A binder for this site on the HPr domain-containing protein from Actinomycetota had to cover exposed hydrophobic side chains while accommodating the polar and charged groups around them. Burying a nonpolar surface is generally favorable, but taking water away from a polar group is costly unless a new partner replaces it. All structures and binding outcomes described here were computed predictions, not measurements.

Target sequence: MTERVVILPKHLHARPAGQVAQAAARHRDTTIELVAGNRRANARSVLAVMGLGAVTGTDVLVTAAGPDAATVVDDICEILATPETDGQTAR

Starting minibinder, 66 residues: MSRREIIREARRILRYLRRSGLRSEEFRDFVRLVTRILSDGRLTERDFEDLEFLIEIMRSRIRRLR

Modelled complex:
């Protein structure tokens, strides 16, 4: 089991949620969850990830168990940690 | 889609899901998320982008039920 905390520089909107789900889909046999506060989301579900309601400054725990767990945690953490490129949420 | 069309379509799908009795976790997540976005008095450009994305996902999901 691999886990890491990311402090979000952005709101977890549809685009980053979709990127998370795509990264999770590349690791079919790995269980992957995101945790924010008292909410948990299956990383494969874009709607669940968006439903976390995670905003700028939120601590998001990324946890994975199974094949390639370290790789997928790294990939998802990178997605979550990347500032929004159009700058709208960063202000 | 225009902003007005996005809102109309999101509300149409909400009404359909609430009346249909469909109970999957994904449908319930859509209802909660879209209801939260629409409850804000003023929708941002990001909100419309999120709504449009959610509509496309849900249209695809509902289409598979037929």
């Amino acid at each position: 089991m691999t886990e890491r905390v990311v402090i979000l520089p952005k709101h977890l909107h549809a685009r980053p949620a979709g990127q998370v789900a795509q990264a999770a889909a590349r690791h079919r046999d790995t269980t992957i969850e995101l945790v924010a506060g008292n909410r948990r989301a299956n990383a494969r579900s874009v709607l669940a990830v968006m439903g976390l309601g995670a905003v700028t400054g939120t601590d998001v725990l990324v946890t994975a168990a199974g094949p390639d767990a370290a790789t997928v945690v790294d990939d998802i953490c990178e997605i979550l940690a990347t500032p929004e490129t159009d700058g709208q949420t960063a202000r | 889609m225009s902003r007005r069309e996005i809102i109309r379509e999101a509300r149409r799908i909400l009404r359909y899901l609430r009346r249909s009795g469909l109970r999957s976790e994904e449908f319930r997540d859509f209802v909660r998320l879209v209801t939260r976005i629409l409850s804000d008095g003023r929708l941002t450009e990001r909100d419309f982008e999120d709504l449009e994305f959610l509509i496309e996902i849900m249209r695809s999901r509902i289409r598979r039920l037929r």

The first variant of the binder was Glu26Met/Met58Ile. Glu26 in helix 2 had rested against target Leu47, which Met58 in helix 3 only grazed. Predicted affinity was essentially unchanged, and the starting design was kept. Met26 brushed Leu47, while Ile58 had no lasting contact, suggesting that neither original side chain was essential.

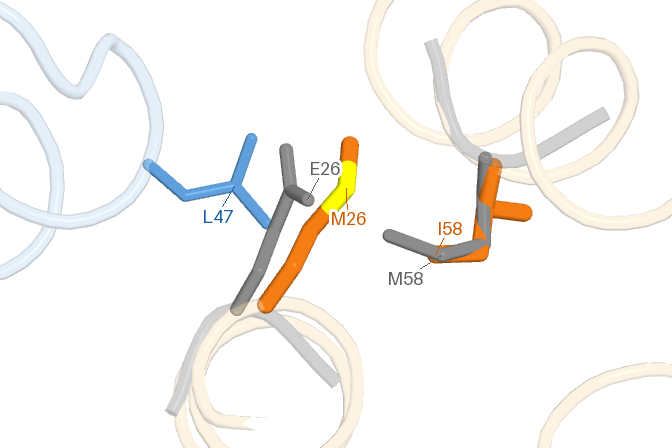
Glu26Met/Met58Ile, with old side chains in gray, new ones in orange and target Leu47 in blue. Dashes in these pictures mark polar contacts in a single prediction; the text goes by what most predictions agree on, which may be fewer bonds.

Asp50Arg reversed a charge in helix 3, where the aspartate had hydrogen-bonded to the backbone of target Ala14 and lain against target Met50. Predicted affinity fell sharply. No reliable binding arrangement emerged, plausibly because a long cation could not replace a short hydrogen-bond acceptor.

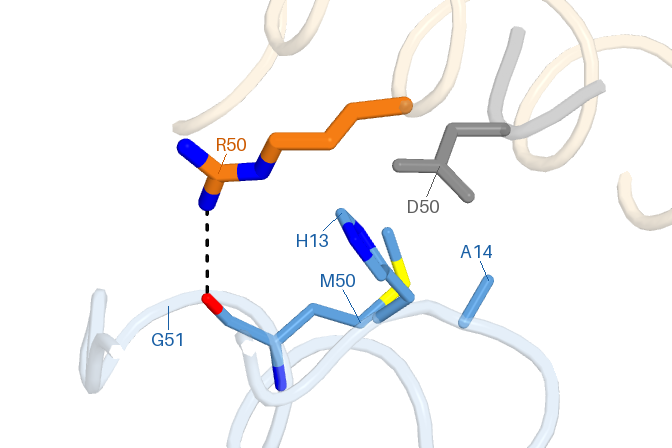
Asp50Arg beside target His13, Ala14, Met50 and Gly51.

Arg36Tyr replaced a helix 2 arginine that sat near another positive residue, target Arg39. The variant was expected to be a weaker binder. Its placement was uncertain, and the contacts did not explain why removing an apparent repulsion hurt.

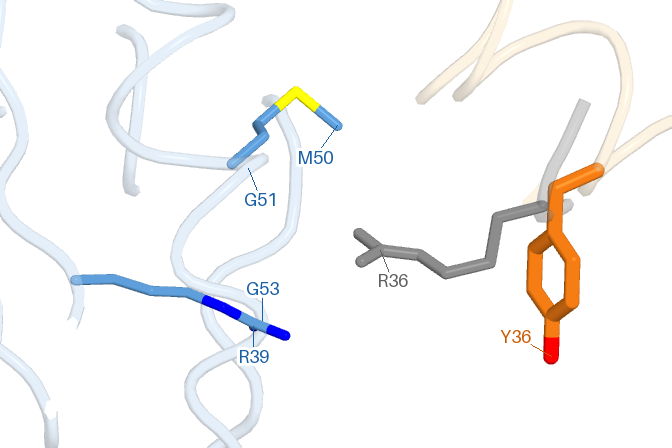
Arg36Tyr with target Arg39, Met50, Gly51 and Gly53.

Asp50Gly removed the side chain that had met target Ala14 and Met50. The predicted effect was negative, with no well-defined complex. Glycine probably left the target backbone without its partner and may also have loosened the helix.

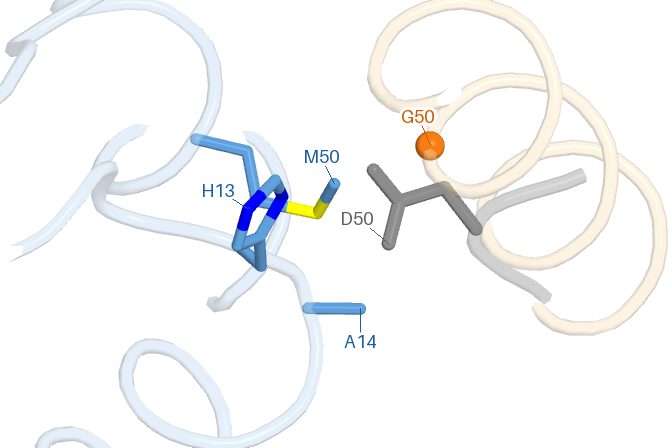
Asp50Gly near target His13, Ala14 and Met50.

Asp50Leu put a nonpolar residue of similar shape in place of that aspartate beside target Ala14 and Met50. This variant was predicted to bind more weakly and could not be placed reliably. Shape without hydrogen bonding seemed insufficient.

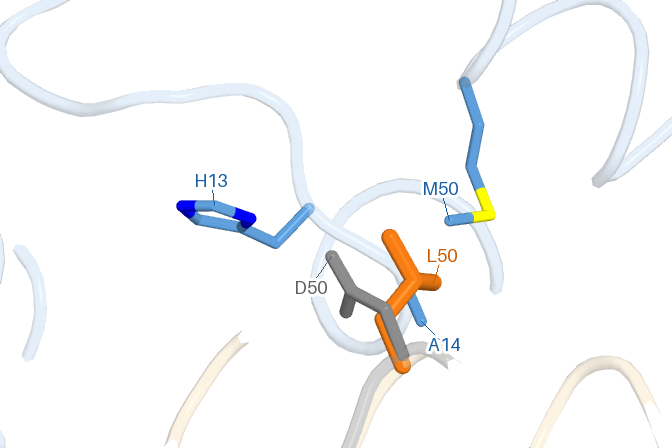
Asp50Leu overlaid on the earlier design's pose, with target His13, Ala14 and Met50.

Asp50Phe/Leu54Phe introduced aromatic rings into helix 3, replacing the partner of target Ala14 and a leucine touching target Leu47 and Met50. The predicted effect was strongly negative, and the binding geometry was unresolved. The missing hydrogen bond, the added bulk or both could have been responsible.

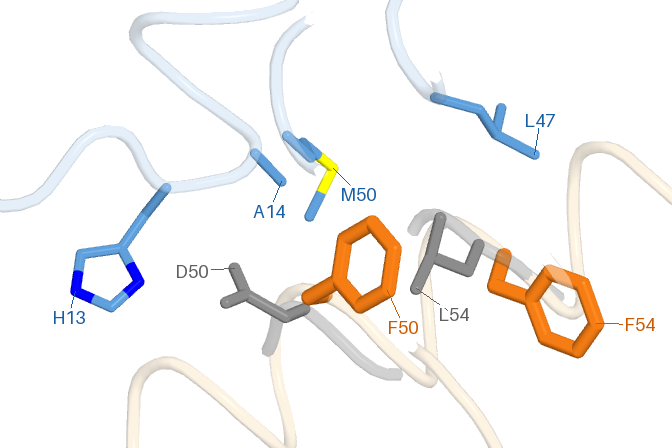
Asp50Phe/Leu54Phe overlaid on the earlier pose, with target His13, Ala14, Leu47 and Met50.

Leu17Gly/Asp29Leu changed a helix 1 leucine with no persistent target contact and a helix 2 aspartate lying against target Leu47. Predicted affinity rose, making this the best design so far. Gly17 stayed out of the interface, while Leu29 touched target Leu47 and Ala48. Binder Arg36 was no longer near target Arg39, and binder Leu54 lost contact with Leu47. Leucine likely suited this nonpolar patch better than a carboxylate, although neither mutation was tested alone. Both were carried forward.

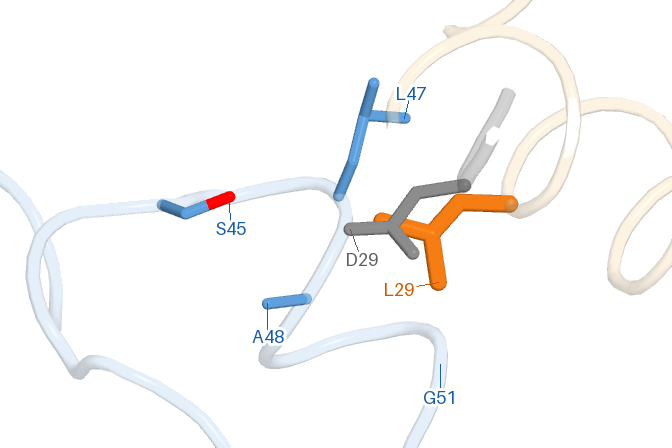
Asp29Leu with target Ser45, Leu47, Ala48 and Gly51.

Arg36Tyr/Asp50Tyr was made on this new background, where Arg36 had no regular partner and Asp50 touched target His13 and Met50 while bonding to the Ala14 backbone. The variant was expected to be a much weaker binder. No dependable complex emerged, consistent with the earlier losses at each position.

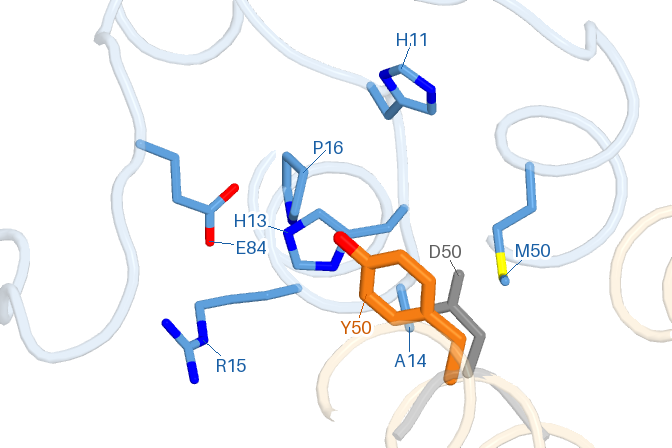
Asp50Tyr overlaid on the earlier pose, with target residues including His13, Ala14 and Met50.

Arg32His altered a helix 2 residue that lay against target Arg39 despite their like charges. Predicted binding stayed about level, and the mutation was not kept. His32 skimmed target Gly51, and binder Leu33 gained contact with target Leu47. Reduced repulsion may have offset the lost packing.

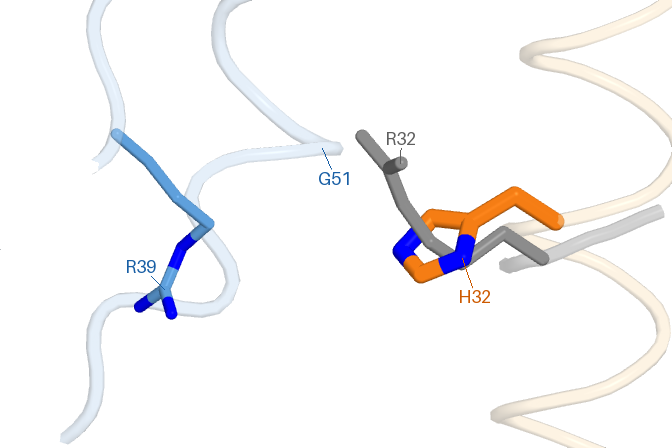
Arg32His beside target Arg39 and Gly51.

Asp50Leu was retried in the best design so far, replacing the aspartate that met target His13, Ala14 and Met50. Predicted affinity fell steeply, and the binder had no clear placement. The nonpolar contacts of binder Leu29 apparently could not compensate for losing this polar anchor.

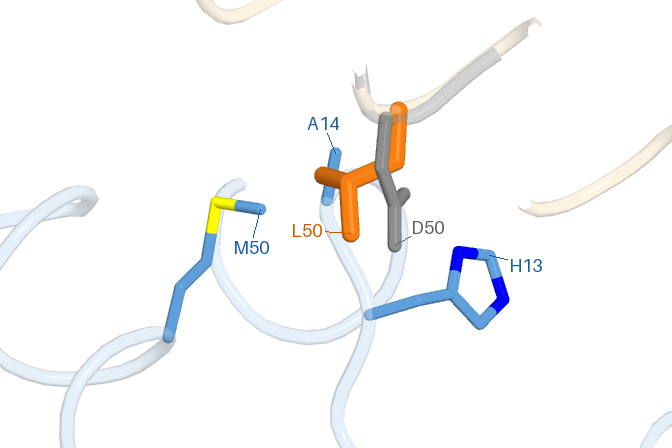
Asp50Leu superimposed on the earlier pose, near target His13, Ala14 and Met50.

Leu29Phe/Leu33Ser changed neighboring turns of helix 2. Leu29 had covered target Leu47 and Ala48, and Leu33 had covered target Met50 and Gly51. The variant was predicted to bind far more weakly, with no trustworthy contacts to examine. The ring may have crowded its patch, or the small, polar serine may have left a gap.

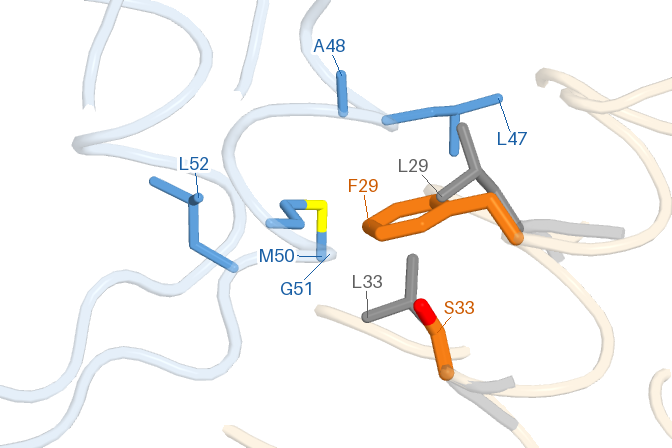
Leu29Phe/Leu33Ser overlaid on the earlier pose, with target Leu47, Ala48, Met50, Gly51 and Leu52.

Phe53Asp replaced a helix 3 ring nestled against target Ala14, Val46 and Met50. The predicted effect was negative. Asp53 retained only Ala14, although binder Asp50 gained packing against that alanine and binder Ile57 reached target Val46. A small, charged residue probably covered this hydrophobic surface poorly.

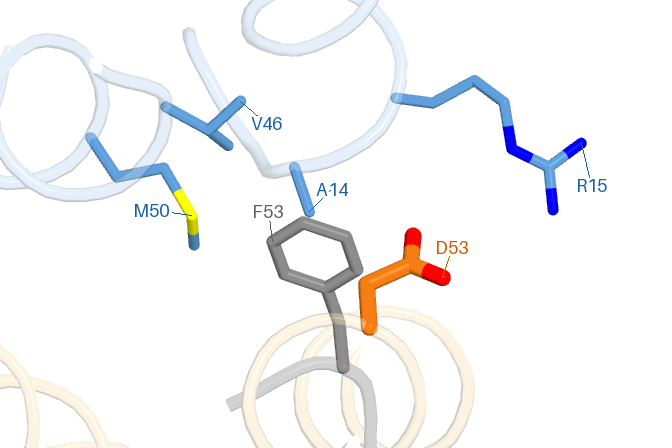
Phe53Asp with target Ala14, Arg15, Val46 and Met50.

Arg32Gly deleted the side chain lying beside target Arg39. Predicted affinity hardly moved, so the arginine stayed. Gly32 had no sustained contact, binder Leu33 and Leu54 both reached target Leu47, and binder Arg36 again approached Arg39. Together with the histidine result, this suggested that Arg32 contributed little on balance.

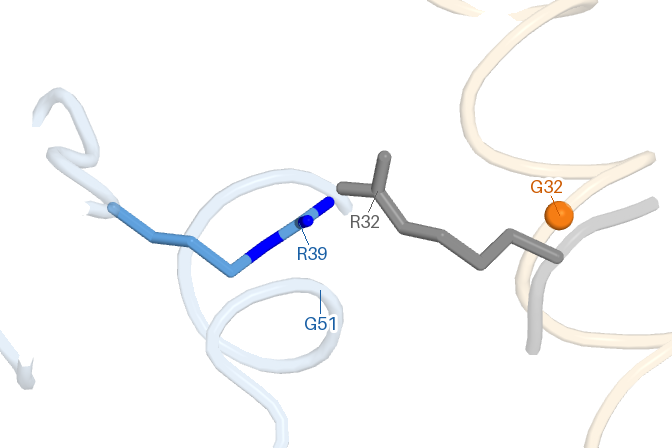
Arg32Gly near target Arg39 and Gly51.

Arg46Asp reversed the charge of a helix 3 residue that touched target His13 and formed salt bridges with target Glu84 and Asp86. The predicted effect was neutral, and the variant was set aside. Asp46 kept the His13 contact and paired with target Lys10, but sat near the negative Glu84. Binder Ile57 also gained target Val46. With both charges available on the target, one pairing seemed able to substitute for another.

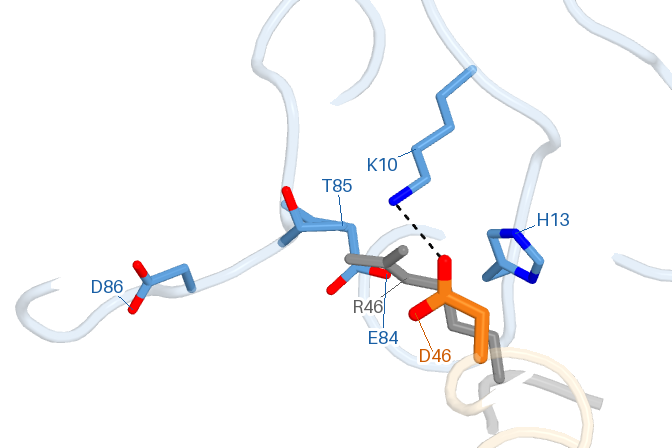
Arg46Asp among target Lys10, His13, Glu84, Thr85 and Asp86.

Glu26Asn exchanged the glutamate against target Leu47 for a shorter, neutral residue. The variant was predicted to bind more tightly and became the best design so far. Asn26 still touched Leu47, so the contacts offered no explanation. Removing a charge beside leucine might have helped, but methionine had done so without benefit in the earlier double mutant.

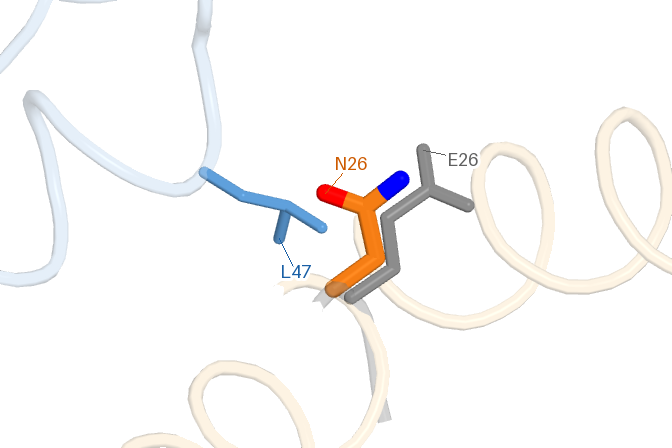
Glu26Asn beside target Leu47.

Asp50Glu lengthened a side chain that now hydrogen-bonded to target His13 and the Ala14 backbone while resting against His13 and Met50. Predicted affinity fell by a large margin. Glu50 kept the backbone bond and still touched His13, but lost the histidine hydrogen bond and the Met50 contact. The site appeared to require precise reach, since preserving the charge was not enough.

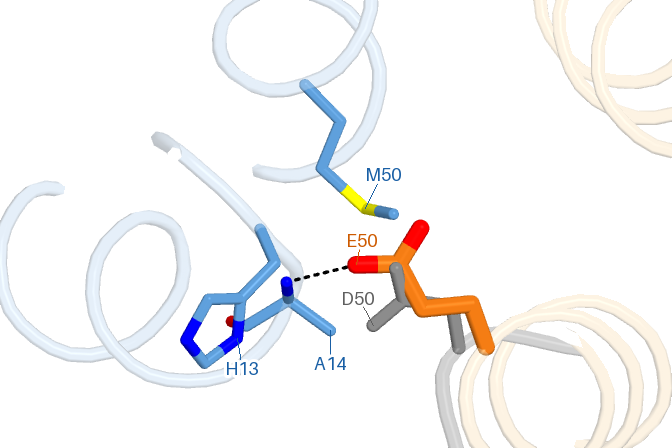
Asp50Glu with target His13, Ala14 and Met50.

Asp50Pro placed a cyclic residue at the same junction with target His13, Ala14 and Met50. It was expected to be a far weaker binder, and its position on the target was uncertain. Proline lacked the carboxylate and may also have distorted helix 3.

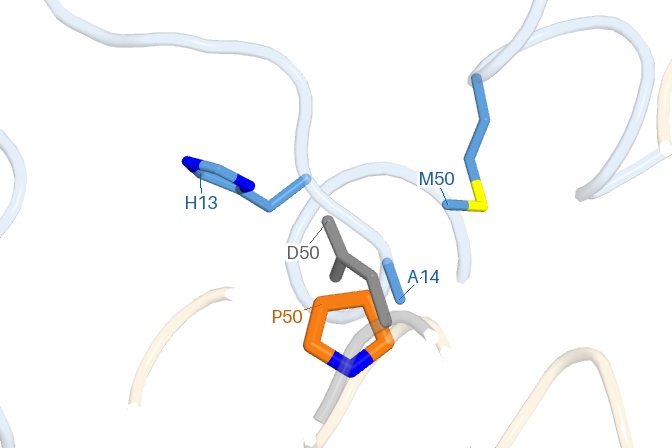
Asp50Pro overlaid on the earlier pose, with target His13, Ala14 and Met50.

Arg46Glu/Asp50Leu replaced both the arginine contacting target His13, Glu84 and Asp86 and the aspartate bonded to target His13 and Ala14. The predicted effect was severely negative, leaving no convincing arrangement. Asp50Leu had been damaging alone and could have accounted for the loss, so the role of Glu46 remained unclear.

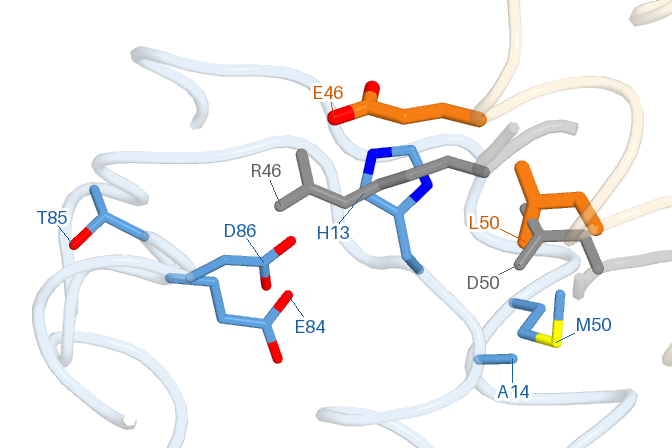
Arg46Glu/Asp50Leu with target residues including His13, Ala14, Met50, Glu84 and Asp86.

Leu33Ile moved the branch point of the side chain covering target Met50 and Gly51. Predicted affinity rose greatly, and the mutation was kept. Ile33 had the same partners, but binder Arg32 now touched Gly51. In the binder's loop, Asp40 formed a salt bridge with target Arg91, and Thr44 lay against that arginine. The altered shape may have seated helix 2 and the adjoining loop more favorably.

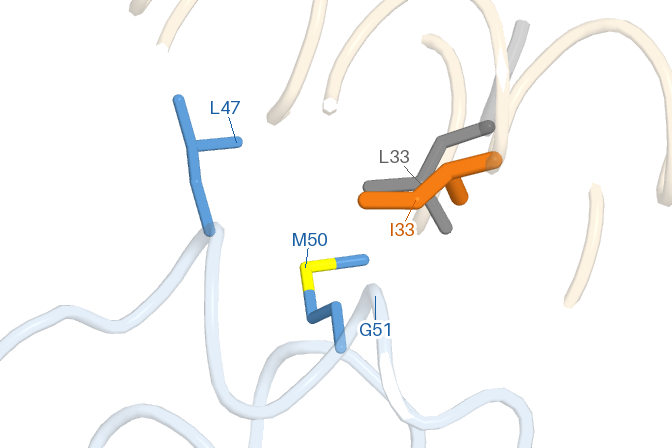
Leu33Ile beside target Leu47, Met50 and Gly51.

The best design overall carried Leu17Gly/Glu26Asn/Asp29Leu/Leu33Ile. It had a confidently modelled interface and was predicted to bind much more tightly than the start.

Final sequence: MSRREIIREARRILRYGRRSGLRSENFRLFVRIVTRILSDGRLTERDFEDLEFLIEIMRSRIRRLR

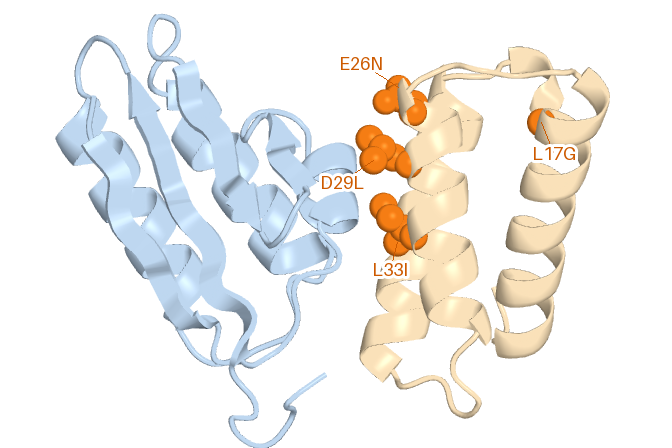
The final complex, with the target pale blue, the binder pale orange and side chains differing from the start as orange spheres.

The predictions favored a precise polar anchor beside a hydrophobic face. Binder position 50 needed aspartate, bonded to target His13 and the Ala14 backbone. The favored face combined aliphatic Leu29 over target Leu47 and Ala48, beta-branched Ile33 over target Met50 and Gly51, and aromatic Phe53 over target Ala14, Val46 and Met50. Binder Leu54 and Ile57 completed it, with asparagine preferred to glutamate at position 26. At the edge, binder Asp40 and Asp47 paired with target Arg91, though neither was varied, while positions 32 and 46 tolerated the single mutations tried. The predictions argued against replacing binder Asp50, even with glutamate, putting aspartate at 53, combining phenylalanine at 29 with serine at 33, or substituting tyrosine for Arg36, which ultimately hydrogen-bonded to the backbone of target Gly53.